Nanobody variants against a bacterial cyclic nucleotide-binding protein

The target is a cyclic nucleotide-binding domain-containing protein from Betaproteobacteria, and the sequence used may be one domain of it. The site spans strands, loops and helices, and mixes hydrophobic side chains with several arginines.

Target sequence: MSQFPLLQPLAREALEPLSARMALRSFPRRAMVMGKENPTQELGFLVEGRLQGVDFTVDGRSVGMYFVDPGDYFGELALVDGKPPSEFVIAAVKSTVAFLDGAAARELILGHPALAQAVMARLAQRVRTVMAQRTLLSLPNPFQRLCVLLLQLPQRPVDGVAEVAQAPTHQELAIMINASRETVTRAFQVLFLHKVLVREGNILKLMQPELMRDIAEGRADPPKA

Starting nanobody: EVQLLESGGGEVQPGGSLRLSCAASGFTFSDYDMSWYRQAPGKQREWVSTIDSGGTTYYAESVKGRFTISRDNAKNTLYLQMSSLRAEDTAVYYCAAVPDDDDDDDDEVPDVRYYWGQGTLVTVKP

Predicted complex (target, then binder):
């Protein structure tokens, strides 16, 4: 139970009865965990594995929207507005999910201001992410889209250089910009070759942030391979 | 063209049994995870059972012990043996095929897609 940040403001006495009301369900890879337009409401907590929020285009291609990692939750949108989910949730790998009934989940969230605030903050963050992704996906050049995305990642200055400490994988970036993993990898190779980016372990250093911004905003072409 | 054709649905009394079949074509059957889903009126399509390409079986808690999934790779056919049927099992049952491999050689976004059959209706009379 303490592995779920949403529930951490709750006292231990509230947590023990809550865990008894949750139902654990296991899903094999690629199983649908939550359906689009599901009239039944539940709040899900990922215990183990990884989930992916997706939709499908008319020609059947999947469009990834987000990942759910262990400790995180999903299904909160329907609890807030009473409408069915707007996306599918699929097990990206074998996964175990703890479900809390929607009526119980609403009572829990509304009865604890800290939880209600956390859910509102999550929804605000999701709106900002979706708005940024909508703008990003309007750009036809995937190299440009990658530069826009990299500049949006959380950064902190270390000795005057902006660093991204936990960059997404190339696969995760590809999903977010609607490109292949190979396209992302090739774009990174160009950025490394021209020292626009430097990698040290899992840290990306933005060595030429003004050039990256110019590319992202369409004022400069990407460097040549 | 991927095709999944379900059969074996019908009406049955509570406690009865039915066996569903799904004939598959248009893909290498043995390389796919095969699943059954069901959709009752007014509810979402829900996962029932999966048999992966290696033959390992998985069941939703609501059907565990009552339903048995199996596959015959020589006949490209998926089966669901249902027993001890209850009124809440009334639904349209769908066969689904899910690609086992997301290794993609092209530069496009990975194709994660469910292939669905047309469904077969199972009615358990109250």
């Amino acid at each position: 139970m303490s592995q779920f940040p949403l529930l951490q403001p709750l006292a231990r006495e509230a947590l023990e009865p809550l865990s008894a009301r949750m139902a654990l369900r296991s899903f094999p890879r690629r199983a649908m965990v939550m359906g689009k337009e599901n009239p039944t409401q539940e709040l899900g907590f990922l215990v183990e594995g990884r989930l992916q929020g997706v939709d499908f285009t008319v020609d059947g291609r999947s469009v990834g929207m987000y990942f759910v990692d262990p400790g995180d939750y999903f299904g909160e949108l329907a609890l807030v507005d009473g409408k069915p989910p707007s996306e599918f949730v699929i097990a990206a790998v074998k996964s175990t999910v703890a479900f809390l009934d929607g009526a119980a989940a609403r009572e829990l969230i509304l009865g604890h201001p800290a939880l209600a605030q956390a859910v509102m903050a999550r929804l605000a963050q999701r709106v900002r992410t979706v708005m940024a992704q909508r703008t990003l996906l309007s750009l036809p050049n995937p190299f440009q889209r990658l530069c826009v995305l990299l500049l949006q990642l959380p950064q902190r200055p270390v000795d005057g250089v902006a660093e991204v400490a936990q960059a997404p994988t190339h696969q995760e970036l590809a999903i977010m910009i609607n490109a292949s993993r190979e396209t992302v990898t090739r774009a990174f190779q160009v950025l490394f070759l021209h020292k626009v980016l430097v990698r040290e372990g899992n840290i990306l250093k933005l060595m030429q942030p003004e050039l990256m911004r110019d590319i992202a905003e369409g004022r400069a072409d990407p460097p040549k391979a | 063209e991927v095709q999944l054709l379900e059969s074996g649905g019908g009406e049955v009394q509570p406690g009865g049994s039915l066996r569903l079949s799904c004939a598959a074509s248009g893909f290498t059957f043995s390389d796919y995870d095969m699943s059954w889903y069901r959709q009752a009126p007014g509810k979402q399509r829900e996962w029932v059972s999966t048999i992966d390409s290696g033959g390992t079986t998985y069941y939703a808690e609501s059907v565990k012990g009552r339903f048995t999934i199996s596959r015959d790779n020589a006949k490209n056919t998926l089966y669901l043996q249902m027993s001890s049927l209850r009124a809440e099992d009334t639904a349209v049952y769908y066969c689904a095929a899910v690609p086992d491999d997301d290794d993609d050689d092209d530069d496009e976004v990975p194709d994660v897609r469910y292939y669905w059959g047309q469904g077969t209706l199972v009615t358990v009379k109250p």

The structures and the effects of each replacement are computed by a predictive model, not measured. Numbering is sequential along each chain and follows no antibody scheme.

At the start, the nanobody's framework residues Y37 and W116 lie against target M32, while its W47, T50 and Y58 gather around target P28. Its long, acidic CDR3 loop supplies Y114, which rests on target R30, F56 and I90. Each mutant in this ranked series is made from the working design, the best so far, and compared with it.

The Y58I mutant, in CDR2, scores about the same as the starting design, which is retained. Isoleucine lies against target P28 as tyrosine does, suggesting that this contact does not require an aromatic ring.

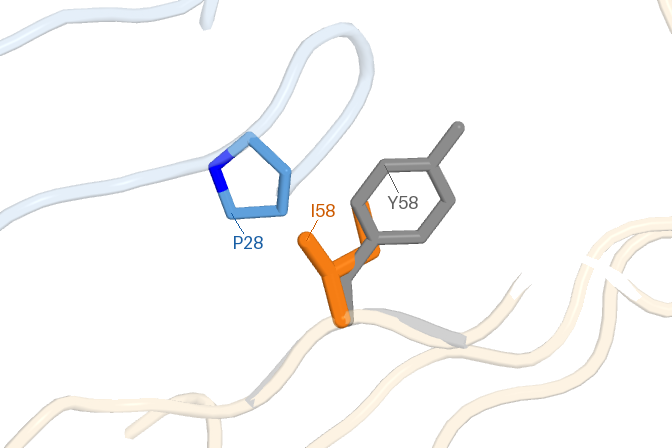
Y58I beside target P28, with the old side chain in gray, the new one in orange and target residues in blue. These views use one predicted model apiece and draw its polar contacts as dashes; the text goes by what most predictions agree on, which may be fewer bonds.

P110Y/V112L, in CDR3, is predicted to strengthen binding. The proline's backbone hydrogen bond to target S62 gives way to tyrosine packing against target Q171 and I175, both helical residues. Where valine only grazes target F56 and S62, leucine reaches R30 and pairs its backbone with that of S62. The larger side chains plausibly cover more surface, though neither can be credited alone. Both enter the working design.

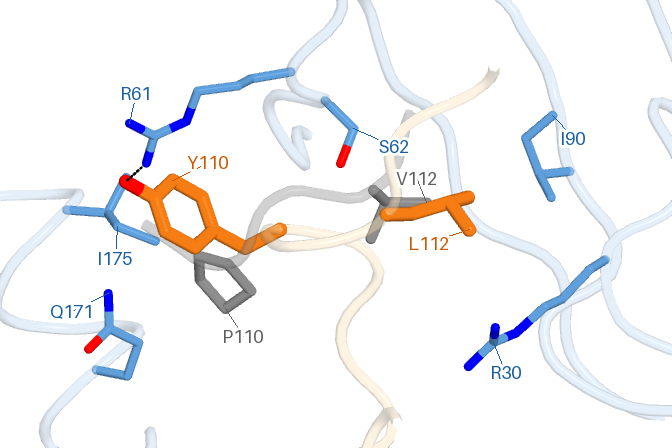
P110Y/V112L among target R30, R61, S62, I90, Q171 and I175.

D102E/Y114D scores far below the working design and is set aside. Glutamate gains a salt bridge to target R29, and the new aspartate forms one with R30. However, the tyrosine's packing on target M32, F56 and I90 disappears along with its hydrogen bond to the R30 backbone, and the nanobody adopts a different pose. Charge pairing seems a poor substitute for covering this hydrophobic patch, although the two replacements are not tested separately.

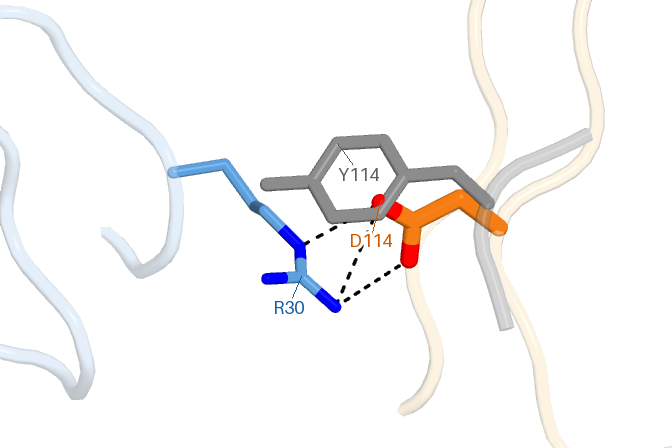
Y114D beside target R30.

With E108F/L112T, the nanobody is less likely to bind, by the model. Phenylalanine finds target Q171 and E172, where glutamate has no steady partner. Threonine hydrogen bonds to target S62 but lacks the leucine's backbone pairing there and its packing on R30. That loss may outweigh the new aromatic contact, and neither replacement is kept.

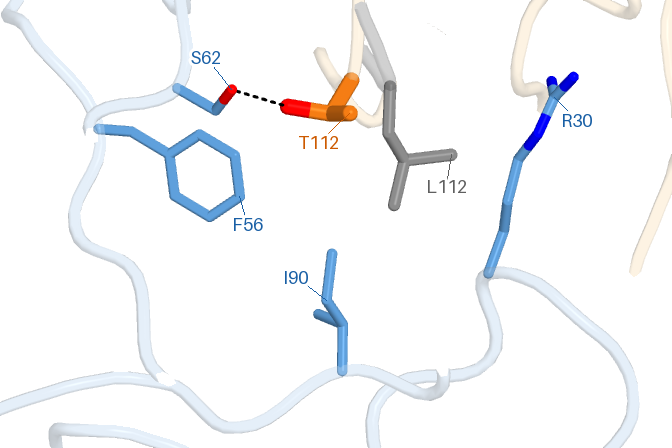
L112T with target R30, F56, S62 and I90.

R113L is predicted to weaken binding. Arginine lies along target G60 and R61, whereas leucine touches only R61. The pose shifts, and binder Y110 loses contact with target Q171. The arginine, which stays, may help to hold this end of CDR3 in place.

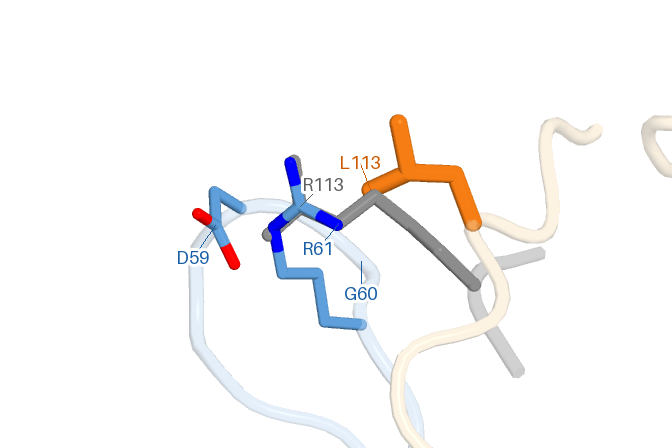
R113L near target D59, G60 and R61.

The mutant Y58L/D107T scores below the working design and is dropped. Leucine preserves the contact with target P28, and threonine merely brushes target Q171, where aspartate has no regular contact. Binder R113 also parts from target R61, but these small changes do not clearly explain the result.

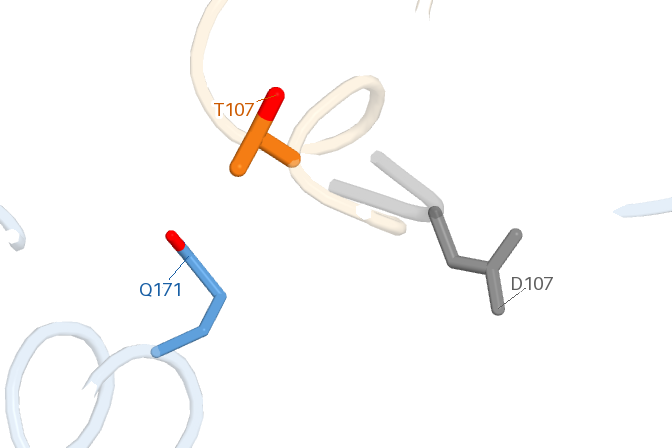
D107T beside target Q171.

D100N/D104G leaves predicted binding essentially unchanged, so the working design stands. Asparagine, like the aspartate before it, only skims target R29 and R30. Glycine adds a backbone hydrogen bond to target R181, while binder D107 comes close to the like-charged target E182. The attraction and repulsion may offset each other.

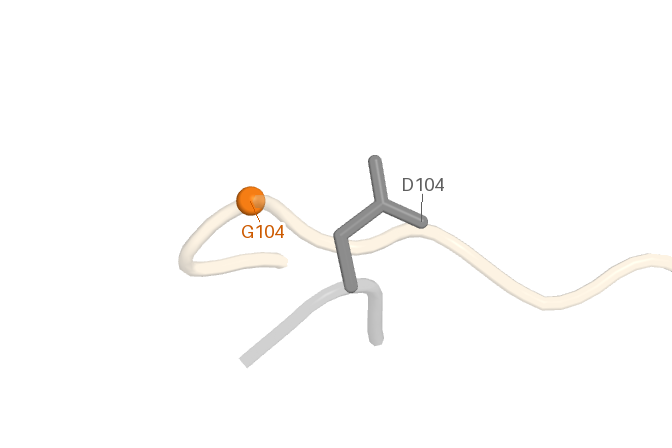
D104G, with no target residue close enough to be drawn.

E108Y scores above the working design and is carried forward. In place of a glutamate with no lasting contact, tyrosine settles among target Q52, F67, A174, I175 and S180 and hydrogen bonds to the backbone of A174 and A179. A ring tipped with a hydroxyl appears well suited to this meeting of strands and helix, which offers both nonpolar surface and backbone partners. Elsewhere, binder D33 and D100 gain salt bridges to target R30, so the benefit may extend beyond the replaced residue.

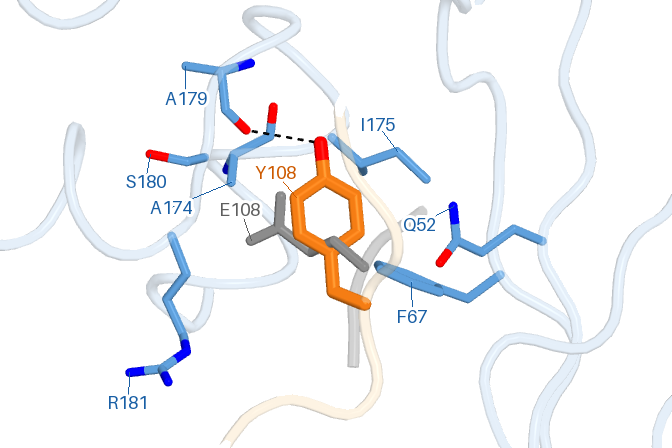
E108Y among target Q52, F67, A174, I175, A179, S180 and R181.

V109I makes the nanobody more likely to bind, by the model, and joins the working design. Both residues touch target R30 and A92 and hydrogen bond through their backbone to Q52, but isoleucine exchanges contact with I90 for contact with R29. Binder Y108 also gains a hydrogen bond to the backbone of target I175. The extra carbon may seat the loop more snugly while preserving a branched, nonpolar shape.

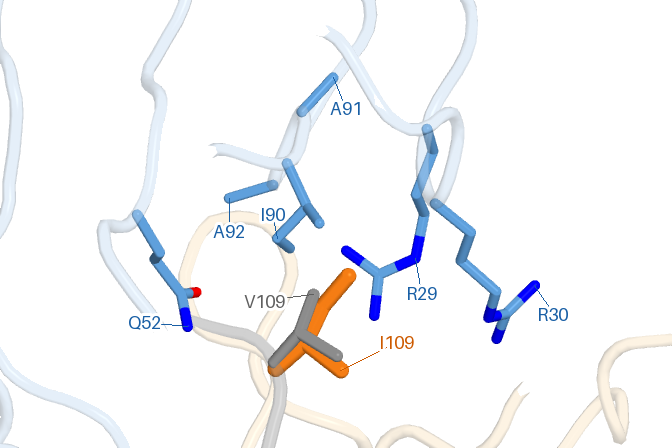
V109I with target R29, R30, Q52, I90, A91 and A92.

D107S/I109T is predicted to weaken binding greatly and is not adopted. In the working design, binder D107 now forms a salt bridge with target R50 and a hydrogen bond with Q171, whereas serine only rests against Q171. Threonine, though branched like isoleucine, holds none of its contacts. The salt bridges from binder D33 and D100 to target R30 also vanish, suggesting that this stretch supports the surrounding interface.

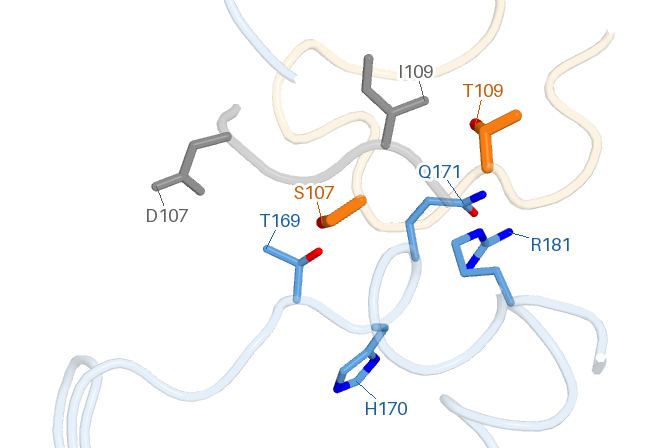
D107S/I109T with target T169, H170, Q171 and R181.

Y108R scores below the working design, which keeps its tyrosine. Arginine still touches target F67 and forms a salt bridge with E172, but it gives up the hydrogen bonds to the backbone of A174, I175 and A179. It also brings a positive charge near target R50. Lost fit and repulsion probably cost more than the salt bridge returns.

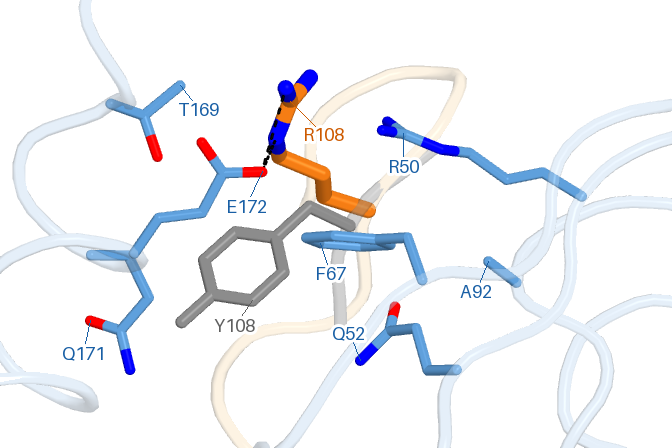
Y108R among target R50, Q52, F67, Q171 and E172.

By the model, D105W/I109N is much less likely to bind. Binder D105 forms a salt bridge with target R181 and a hydrogen bond with Q171, while binder I109 lies against target R29, R30 and A92. Neither tryptophan nor asparagine finds a steady partner in their place. Either loss could account for the decline, and the pair is discarded.

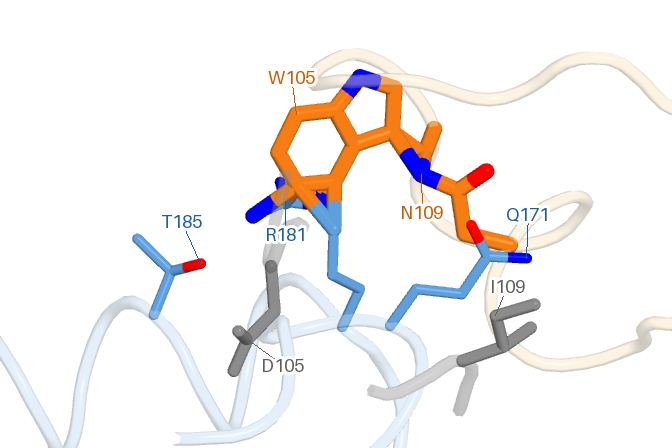
D105W/I109N with target Q171, R181 and T185.

The replacement R113K is predicted to weaken binding and is left out. Lysine keeps the charge and the contact with target G60, and even adds a hydrogen bond to the backbone of target D59. The local contacts therefore do not explain the outcome. The cost may lie farther along the loop, where binder D105 stops packing against target Q171 and binder Y108 loses its hydrogen bond to target I175.

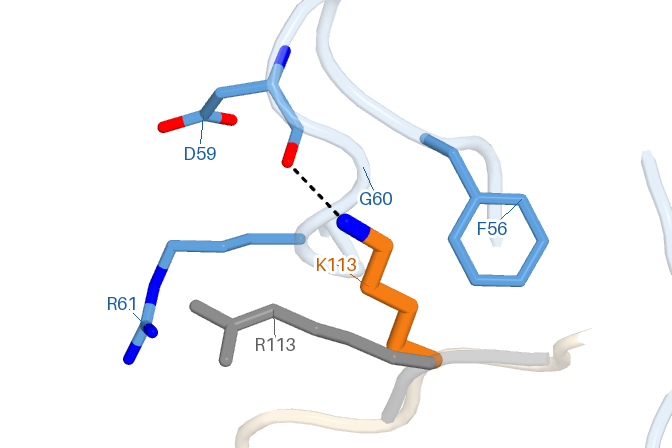
R113K near target F56, D59, G60 and R61.

D104P/R113W scores far below the working design and goes no further. Tryptophan touches target G60 as arginine does, and proline, replacing an unengaged aspartate, scarcely reaches target R29. The larger change is around target R30, which loses packing from binder V98 and its salt bridge with binder D100 as other contacts form. A rigid proline, a bulky indole or both may be rearranging the loop.

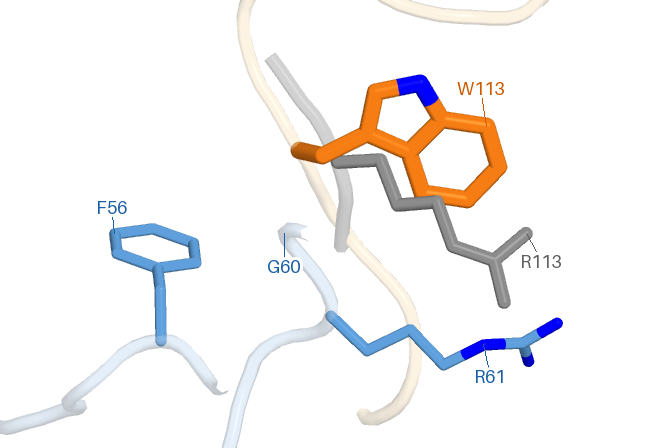
R113W near target F56, G60 and R61.

For I109H, predicted binding is much weaker, and isoleucine stays. Histidine makes no lasting contact in place of the packing on target R29, R30 and A92. The pose shifts, and binder D33, D100 and D101 lose their polar links to target R30. This single replacement suggests that the position needs an aliphatic side chain, in agreement with the paired mutants carrying threonine or asparagine there.

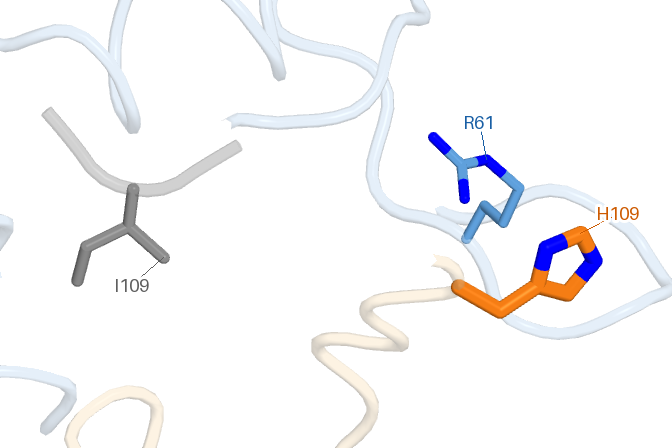
I109H with target R61.

D33I/Y110P, which alters CDR1 and restores the starting proline in CDR3, is less likely to bind, by the model. Isoleucine touches target R30 but cannot replace the aspartate's salt bridge. Proline keeps the backbone hydrogen bond to target S62 but lacks the packing that tyrosine now makes on target N178, A179 and S180. Each replacement removes a plausible source of attraction, and neither is retained.

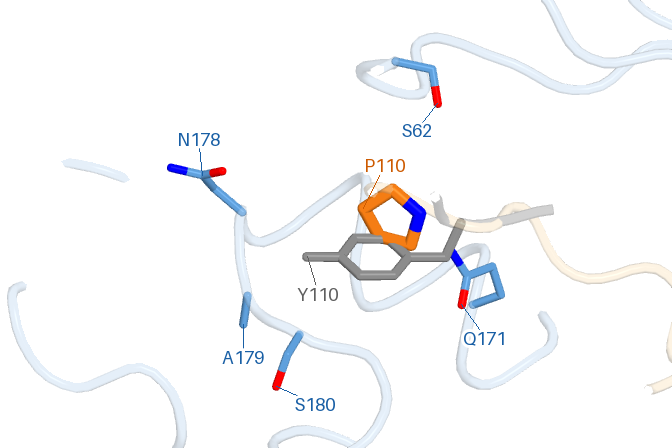
Y110P with target S62, Q171, N178, A179 and S180.

Y110V/D111T scores below the working design and is not taken up. Valine likewise preserves the backbone bond to target S62 while leaving target N178, A179 and S180, and binder Y108 loses some of its hold on target A174 and I175. Binder position 111 makes only glancing contact with either side chain. Loss of the ring is thus the likelier cause, though it is not isolated.

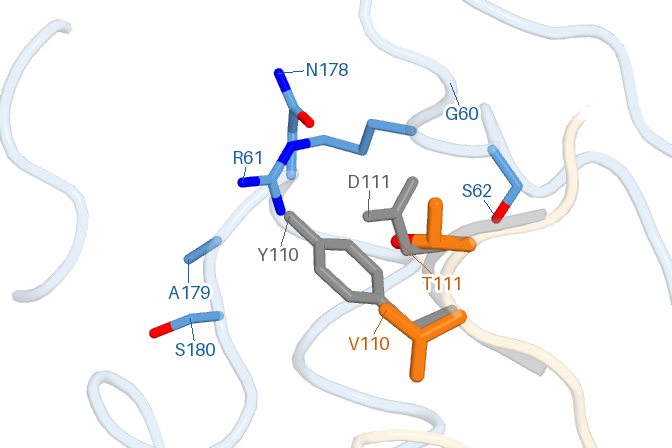
Y110V/D111T with target G60, R61, S62, N178, A179 and S180.

The best design of the series carries E108Y/V109I/P110Y/V112L. It scores far above the start, and its interface is predicted with confidence.

Final nanobody: EVQLLESGGGEVQPGGSLRLSCAASGFTFSDYDMSWYRQAPGKQREWVSTIDSGGTTYYAESVKGRFTISRDNAKNTLYLQMSSLRAEDTAVYYCAAVPDDDDDDDDYIYDLRYYWGQGTLVTVKP

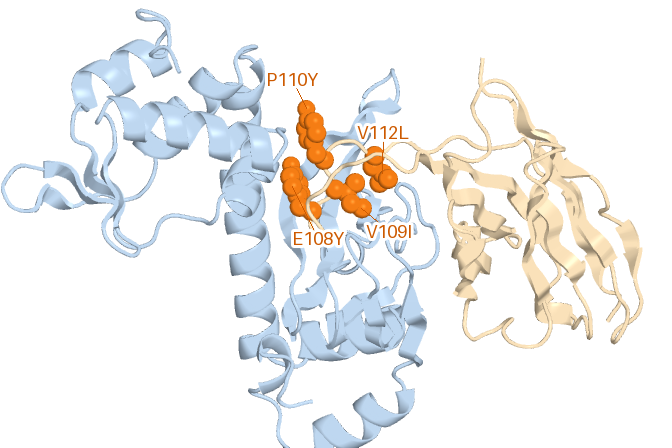
The whole final complex, with the target in pale blue, the binder in pale orange and the side chains that differ from the start as orange spheres.

Against this target, the predictions favor a CDR3 whose aromatic and aliphatic residues carry the interface from positions 108 to 114. The clearest preferences are for tyrosine at binder position 108, between target F67 and the helix bearing A174 and I175, and isoleucine at 109, against target R29, R30 and A92. Paired replacements also support tyrosine at 110 over target N178 to S180, leucine at 112 against target R30, F56 and I90, and tyrosine at 114 on target M32, F56 and I90. At binder position 113, arginine is preferred even to lysine.

Around this core, the favored design sets aspartates opposite the target's arginines, with binder D33 and D100 facing R30, D105 facing R181 and D107 facing R50. Framework Y37 and W47, never varied here, cover target M32 and the region around P28, while binder position 58 tolerates isoleucine. The predictions disfavor polar residues at binder position 109, arginine at 108, and giving up aromatic packing in exchange for a new salt bridge.